# Edits to a nanobody against the chaperone NapD

The surface that the nanobody covered on NapD, a chaperone from Pseudomonadota, was made up mostly of β-strands. Aliphatic and aromatic side chains lay across it, with charged and polar groups among them. Every structure and binding effect described here came from computation, and nothing was measured.

Target sequence: MNLCSMVLNARPAQAAAVRTRLEAIEGVEVHAVSDTGRLVLTLEHPDRTYYAETMMQMHNVAGVLSAALIYEFHDEQEVTQKEVSQ

Starting nanobody: QVQLVETGGGLVQPGGSLKLSCAASGSLASMNIVGWYRQAPGKQRELVATMIGSKVIMSEDSVKGRFTISRDNAKNTVYLQMNSLKPEDTAVYYCNAVSVDYPIEYYWGQGTQVTVSS

Folding the sequences together gives this model.
């Protein structure tokens, strides 16, 4: 199973509409929307090609101003998007 | 700026329980992503559990049903309840929080040692 968390940015006035568009994408769930228009979501899908293509297309969803990958999770214990060295 | 401090680690026998706490120096309520990671000797840091909003993601099936993540925003604390501990759970456990504001910032604690030894 392929799984990641992302944060997308939208204008606050458009955040509800953007959430609706994102949740129409197979494997996408929105878990929080901030007052500043940040949408915290997960993308989960068994098909690696669909998963990779969908992740790359997030910033193209209407009303999305930017997209950032936060963590990526993997059955074989993949390294997170950013290793912390502190 | 948020600092995270883990407590509750220690030495425990197999089958025992521990509850880890992660105290945040700032408001945890604005942190929509919080979690626990662990690193055993000679291994890479791995996810134990994370809360993404209200969604909980647990790592491998070996920790499902034994560990529970929770948060108390009023106390600015994230918890990891660990039951039925096994020697394989021996690791340094790290608390993590992510600010989703601009810029996105990652916060990590210094870790707490959990040792499960017969």
């Amino acid at each position: 199973m392929n799984l990641c968390s992302m944060v997308l940015n939208a204008r606050p006035a458009q955040a509800a509409a953007v959430r609706t568009r994102l949740e129409a994408i197979e494997g996408v769930e929105v878990h929080a929307v901030s007052d500043t228009g940040r949408l915290v979501l997960t993308l989960e899908h068994p098909d690696r090609t669909y998963y990779a293509e969908t992740m790359m297309q997030m910033h193209n969803v209407a009303g999305v101003l930017s997209a950032a990958l936060i963590y990526e999770f993997h059955d074989e214990q993949e390294v997170t998007q950013k290793e912390v060295s502190q | 700026q948020v600092q995270l401090v883990e407590t509750g680690g220690g030495l425990v026998q197999p089958g025992g329980s521990l509850k880890l706490s992660c105290a945040a120096s700032g408001s945890l309520a604005s942190m929509n992503i919080v979690g626990w990671y662990r690193q055993a000797p000679g291994k890479q840091r791995e996810l134990v559990a994370t809360m993404i909003g209200s969604k909980v993601i647990m790592s491998e099936d070996s920790v499902k049903g034994r560990f529970t993540i929770s948060r108390d925003n009023a106390k600015n604390t994230v918890y990891l309840q660990m039951n039925s501990l096994k020697p394989e759970d021996t690791a340094v456990y790290y608390c993590n929080a992510v600010s989703v504001d601009y810029p996105i910032e990652y916060y990590w604690g210094q870790g707490t040692q959990v040792t499960v030894s017969s």

Residues are numbered sequentially along each chain, not by an antibody scheme, and all edits were made in the nanobody.

In the starting model, CDR1 residues Asn32 and Ile33 lay against target Val40, and Ile33 also reached target Ile70. CDR2 covered the target's Leu3, Glu29, His31 and Thr42, while CDR3 spread over its Val7, Val40, Ile70 and Tyr71. Framework Leu47 rested on target Phe73. A script chose the edits, and each mutant was built on and compared with the current lead, initially the starting nanobody.

## V56Y

With V56Y, predicted affinity fell sharply. Val56, in CDR2, had made no lasting contact with NapD, yet the tyrosine mutant could not be placed reliably on the target. The contacts did not explain this. One possibility was that the large ring disturbed its neighbors, Lys55 and Ile57, which both touched the target.

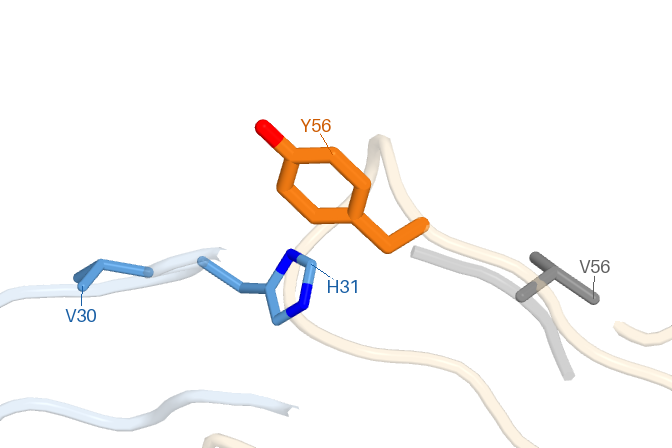
V56Y overlaid on the earlier design's pose near target Val30 and His31, with the old side chain gray, the new one orange and target residues blue. Only one of the repeated predictions is pictured each time, with dashes for its possible hydrogen bonds; some don't hold up in repeat predictions, and the text doesn't count them.

## I57G + N96R

The I57G + N96R mutant underperformed badly in silico. Ile57 in CDR2 had rested against target Leu3, and Asn96 in CDR3 had formed a hydrogen bond to target Tyr71. With both replaced, no dependable binding arrangement emerged. Glycine removed a nonpolar side chain, and arginine put a long, charged one where a compact amide had been. Either could have caused the loss.

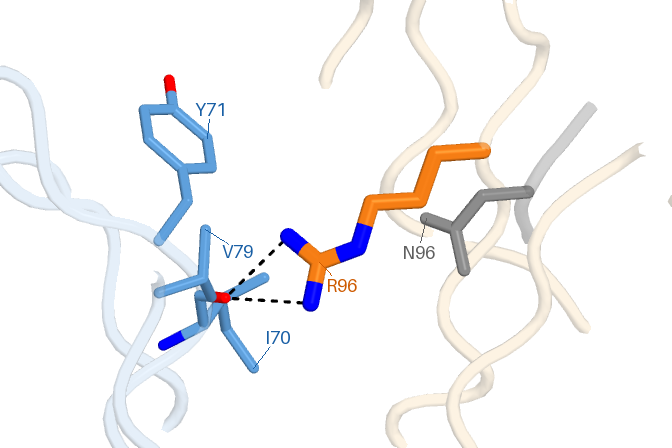
The N96R edit with target Ile70, Tyr71 and Val79.

## I104K

I104K was expected to reduce affinity severely. Ile104 of CDR3 had sat against target Val7 and Ile70, and the lysine mutant gave no trustworthy model of the complex. Those hydrocarbon side chains offered nothing to compensate a positive charge, and the flexible lysine probably could not reproduce the fit of a branched isoleucine.

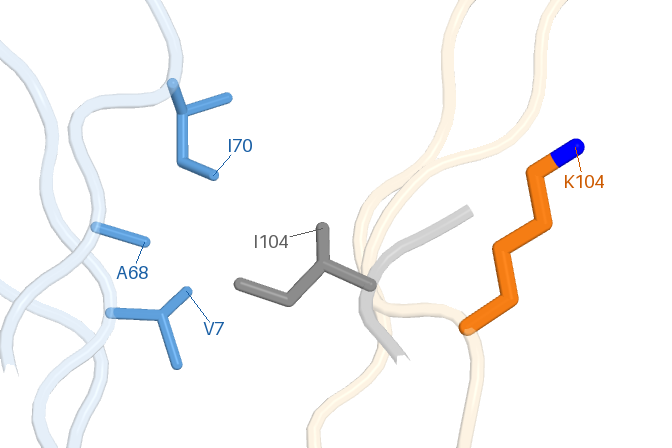
The I104K edit beside target Val7, Ala68 and Ile70.

## S54I + Y106G

Predicted binding was greatly reduced by S54I + Y106G. Ser54 in CDR2 had no persistent partner on NapD. Tyr106 in CDR3, by contrast, had hydrogen-bonded to the backbone of target Ile70 and lain against target Ile70, Tyr71 and Lys82. The mutant's position on the target was uncertain. Removal of the ring was the likelier cause, although the pair did not separate it from the effect of Ile54.

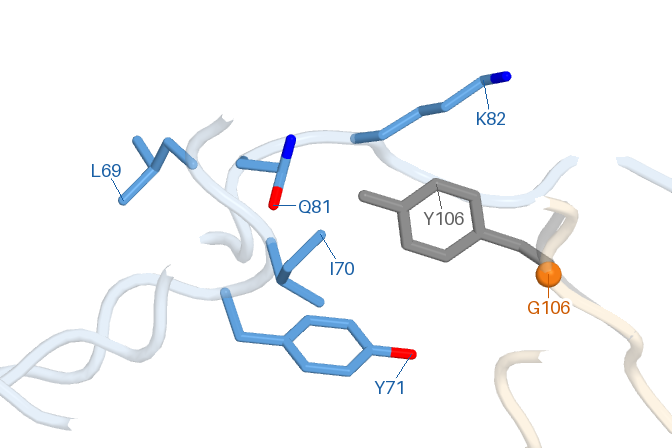
Y106G overlaid on the earlier design's pose, with target Leu69, Ile70, Tyr71, Gln81 and Lys82.

## K55W

K55W was predicted to weaken binding considerably. Lys55 in CDR2 had formed a salt bridge with target Glu29 while also touching target His31 and Thr42. No convincing complex was found with tryptophan. Its bulky, neutral ring could not pair with the glutamate's charge and may also have been too wide for the space.

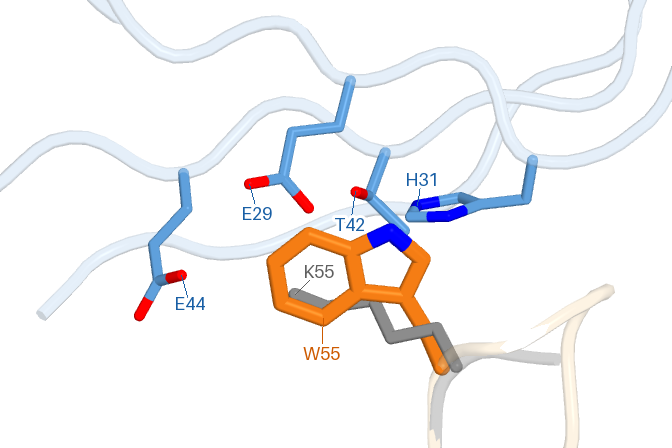
K55W overlaid on the earlier design's pose, with target Glu29, His31, Thr42 and Glu44.

## V100A

Predicted affinity dropped steeply with V100A. Val100 in CDR3 had touched both Val7 and Val40 of the target, and the alanine mutant had no well-defined docking position. The edit removed just two methyl groups, which suggested that this nonpolar spot needed to be filled closely.

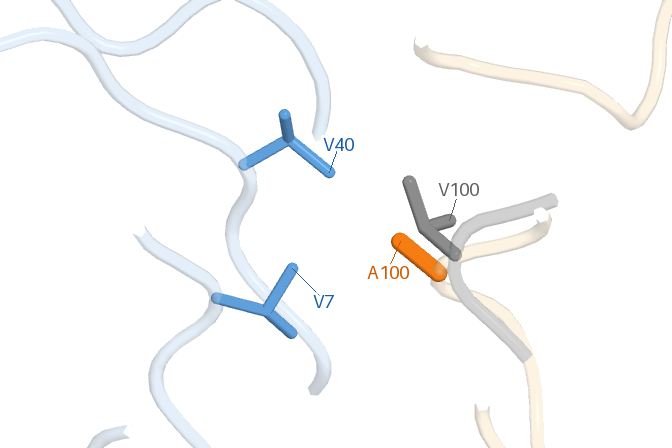
The V100A edit with target Val7 and Val40.

## N32T

The N32T mutant outperformed the starting nanobody in silico. Like the asparagine before it, Thr32 in CDR1 lay against target Val40. Threonine offers a methyl group and a smaller polar end, which plausibly suited a valine neighbor better than an amide did. The nanobody also settled a little differently, bringing its Ile57 against target Phe73, so the gain may not have been purely local. This mutant became the current lead, and N32T was kept from here on.

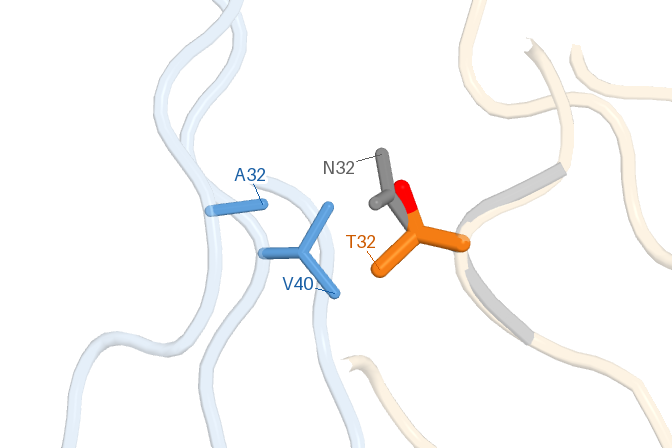
N32T near target Ala32 and Val40, with the old binder overlaid on the new pose.

## Y106R

Y106R was expected to reduce affinity by a wide margin. In the current lead, Tyr106 had hydrogen-bonded to the backbone of target Ile70 and covered target Ile70 and Tyr71. Arginine only grazed target Leu69 and Ile70. The nanobody moved as well, so that its Thr50 left target Phe73 and its Val98 left target Ile70. A long, charged side chain appeared to be a poor substitute for an aromatic ring on this largely nonpolar strand.

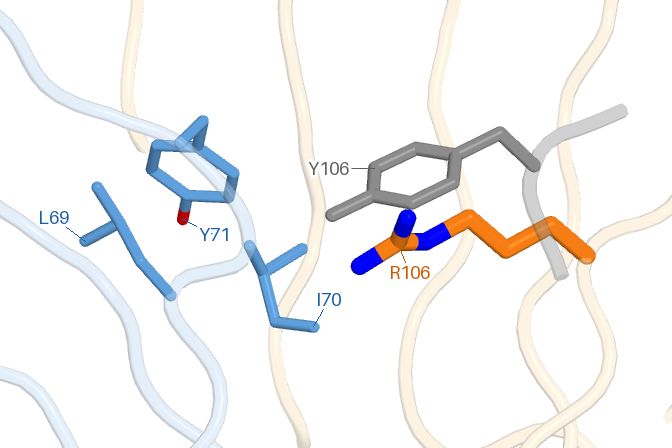
The Y106R edit with target Leu69, Ile70 and Tyr71.

## V98Y

Predicted binding was much reduced for V98Y. Val98 in CDR3 had fitted against target Ile70 and Tyr71, whereas the tyrosine mutant yielded no credible complex. The ring was probably too large for a place already occupied snugly by valine.

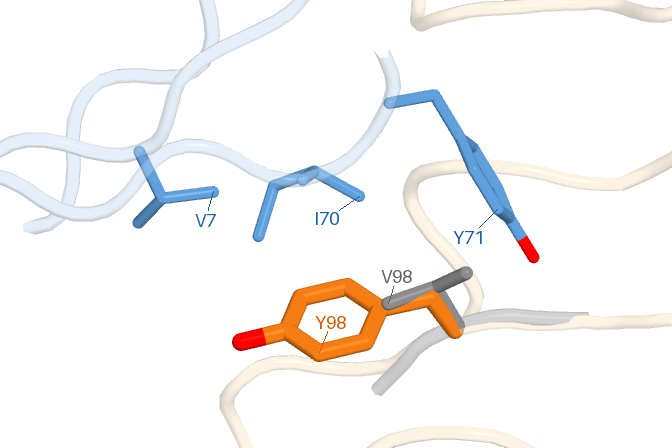
V98Y overlaid on the earlier design's pose, with target Val7, Ile70 and Tyr71.

## Y106E

The Y106E mutant fell far short of the current lead in silico. It gave up the tyrosine that had lain along target Ile70 and Tyr71 and bonded to the Ile70 backbone, and its docking could not be established. Since both a positive and a negative replacement had now fared badly, the sign of the charge was unlikely to be the issue. The common factor, shared with the earlier glycine pair, was loss of the tyrosine side chain.

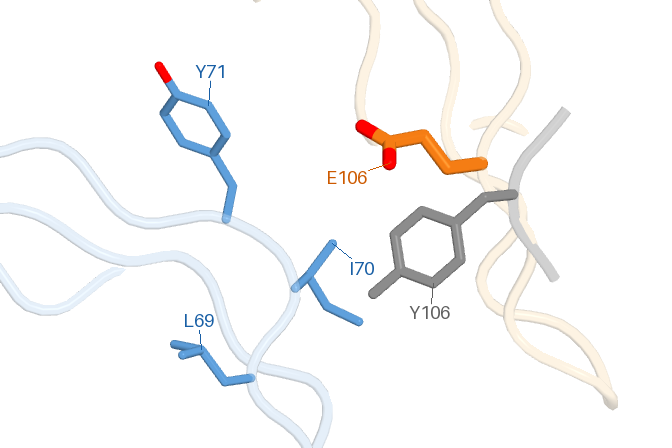
The Y106E edit with target Leu69, Ile70 and Tyr71.

## I104L

I104L was predicted to weaken binding greatly. Isoleucine had contacted target Val7 and Ile70, but leucine, of the same size and similar hydrophobicity, left the complex poorly defined. Charge could therefore not be the whole lesson of I104K. Both replacements lacked isoleucine's branch next to the backbone, which may have set the fit to NapD or favored an extended conformation in CDR3.

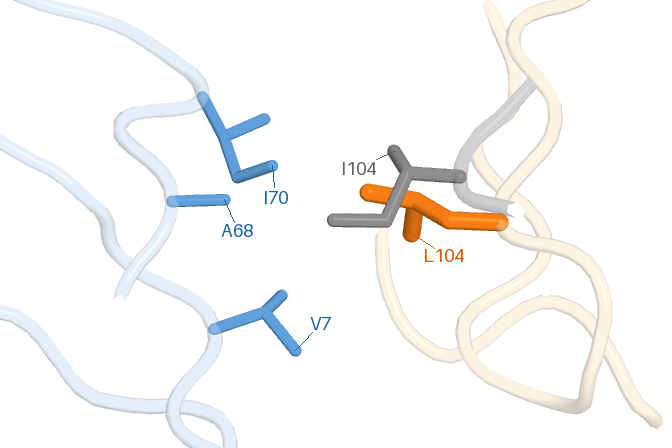
The I104L edit beside target Val7, Ala68 and Ile70.

## V98T

With V98T, predicted affinity fell heavily. Threonine nearly matches valine in shape, but it put a hydroxyl in place of a methyl on the side chain that had faced target Ile70 and Tyr71. No reliable placement resulted. Read alongside V98Y, this implied that position 98 needed to be both compact and nonpolar.

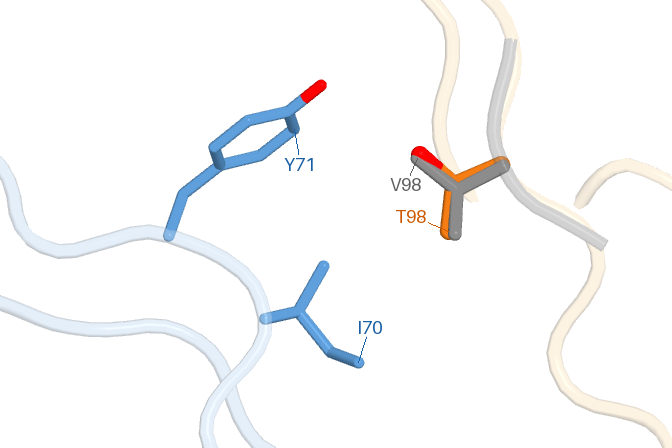
V98T overlaid on the earlier design's pose, with target Ile70 and Tyr71.

## M58R + V100L

M58R + V100L underperformed the current lead by a large margin in silico. Met58 in CDR2 had touched target Val79 and shared a main-chain hydrogen bond with target Gln77, while Val100 had lain against target Val7 and Val40. The mutant could not be docked with any certainty. Arginine could in principle keep a main-chain bond, but it added charge beside a nonpolar partner. Leucine may have overfilled the spot that alanine had underfilled. Neither edit could be singled out.

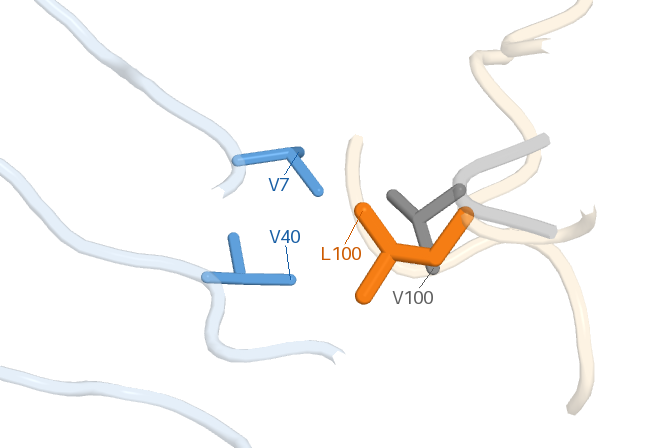
V100L overlaid on the earlier design's pose, with target Val7 and Val40.

## N96M + Y102D

The CDR3 pair N96M + Y102D was expected to reduce affinity substantially. Asn96 had hydrogen-bonded to target Tyr71, and the ring of Tyr102 had rested on target Arg38. Methionine was ill-equipped to replace that hydrogen bond. Aspartate might have seemed a natural partner for the arginine, but no dependable complex formed to support the idea. Both replacements of Asn96 had come with a second edit, so its own importance remained unresolved.

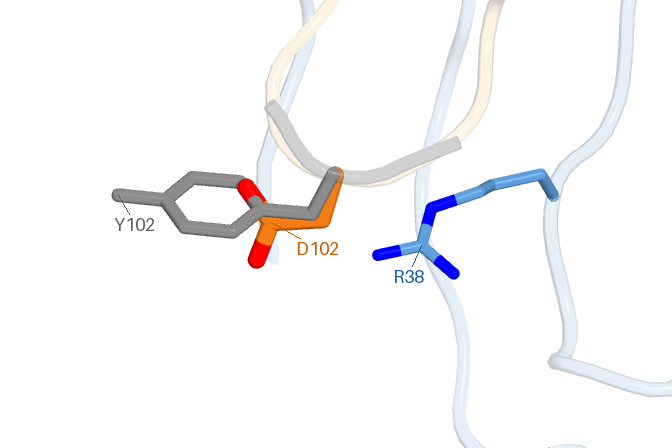
Y102D overlaid on the earlier design's pose, with target Arg38.

## G53L + P103G

Predicted binding was improved by G53L + P103G. In CDR2, Gly53 had only skimmed target His31, whereas Leu53 made a nonpolar contact with target Ala32. In CDR3, Pro103 had no regular partner, and Gly103 just brushed target Arg38.

The nanobody also repositioned. Its Leu47 and Thr50 moved from target Phe73 to Tyr71, and its Ile52 exchanged target Thr42 for Val40. Leucine may have added useful buried surface, and glycine may have let CDR3 relax, but their contributions could not be separated. Both edits joined N32T in the current lead.

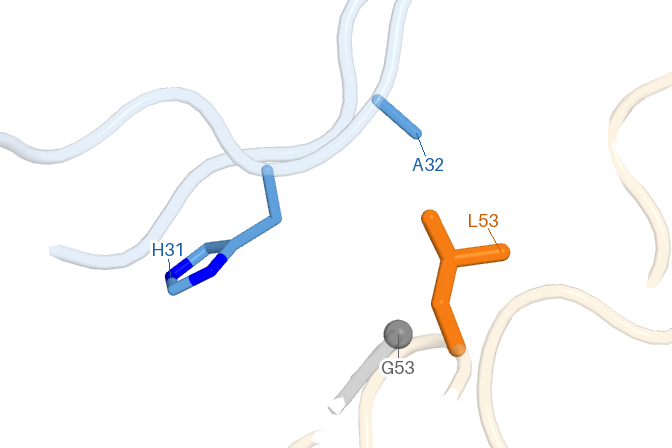
G53L near target His31 and Ala32, with the old binder overlaid on the new pose.

## L53Y

L53Y was predicted to weaken binding markedly. Tyrosine kept leucine's contact with target Ala32 and also reached target His31, but the interface rearranged. The nanobody's Ile33 traded target Val40 for Tyr71, and its Leu47 and Thr50 both lost target Tyr71. Tyr106 regained a hydrogen bond to the backbone of target Ile70, evidently without making up the difference. The larger ring seemed to have won a local contact at the expense of the overall fit.

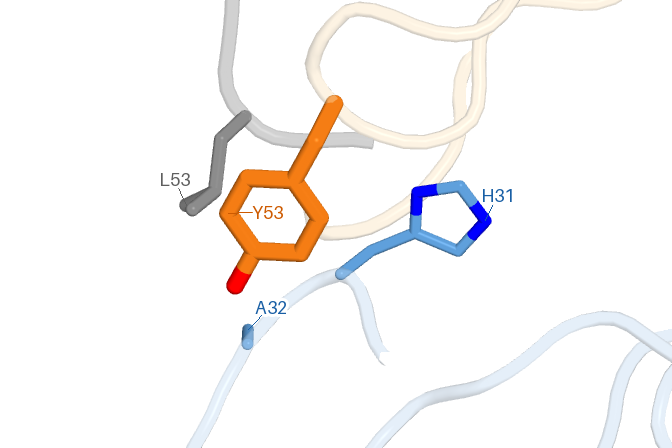
The L53Y edit with target His31 and Ala32.

## N32T + G53L + P103G and the needs of the NapD surface

The best design overall carried N32T + G53L + P103G. It far outperformed the starting nanobody in silico, although its modelled interface was only moderately certain.

Final nanobody: QVQLVETGGGLVQPGGSLKLSCAASGSLASMTIVGWYRQAPGKQRELVATMILSKVIMSEDSVKGRFTISRDNAKNTVYLQMNSLKPEDTAVYYCNAVSVDYGIEYYWGQGTQVTVSS

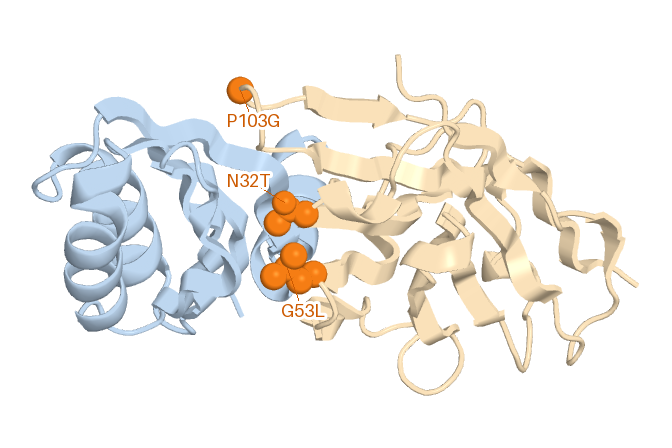
The final complex, with the target pale blue, the binder pale orange and side chains that differ from the start as orange spheres.

The predictions favored close-fitting, largely nonpolar side chains over the target's Val7, Val40 and Ile70. In the final model, the nanobody's Thr32, Ile33, Ile52 and Val100 gathered around Val40. Its Val100 and Ile104 covered Val7, and its Ile33 and Tyr106 covered Ile70. Valine at 100, isoleucine at 104 and tyrosine at 106 beat every alternative tried. So did valine at 98, although it was no longer among the steady contacts of the final model.

Around that core, the predictions favored Lys55 paired with target Glu29, and leucine rather than tyrosine at 53 against target Ala32, in a design that also had glycine at 103. Other contacts were present but never tested singly. Leu47 and Thr50 lay on target Tyr71, Met58 on target Leu3 and Phe73, and Glu60 on target Phe73, while Asp101 made a backbone hydrogen bond to target Thr36. Framework Asp61 sat close to target Asp75, a possible repulsion that no mutant addressed.

The changes to avoid, on these predictions, were charges at 104 or 106, a hydroxyl at 98, a smaller side chain at 100, and large aromatic rings at 53, 55, 56 or 98. Even isoleucine to leucine at 104 was costly, so the computed interface appeared to depend on side-chain shape as well as hydrophobicity.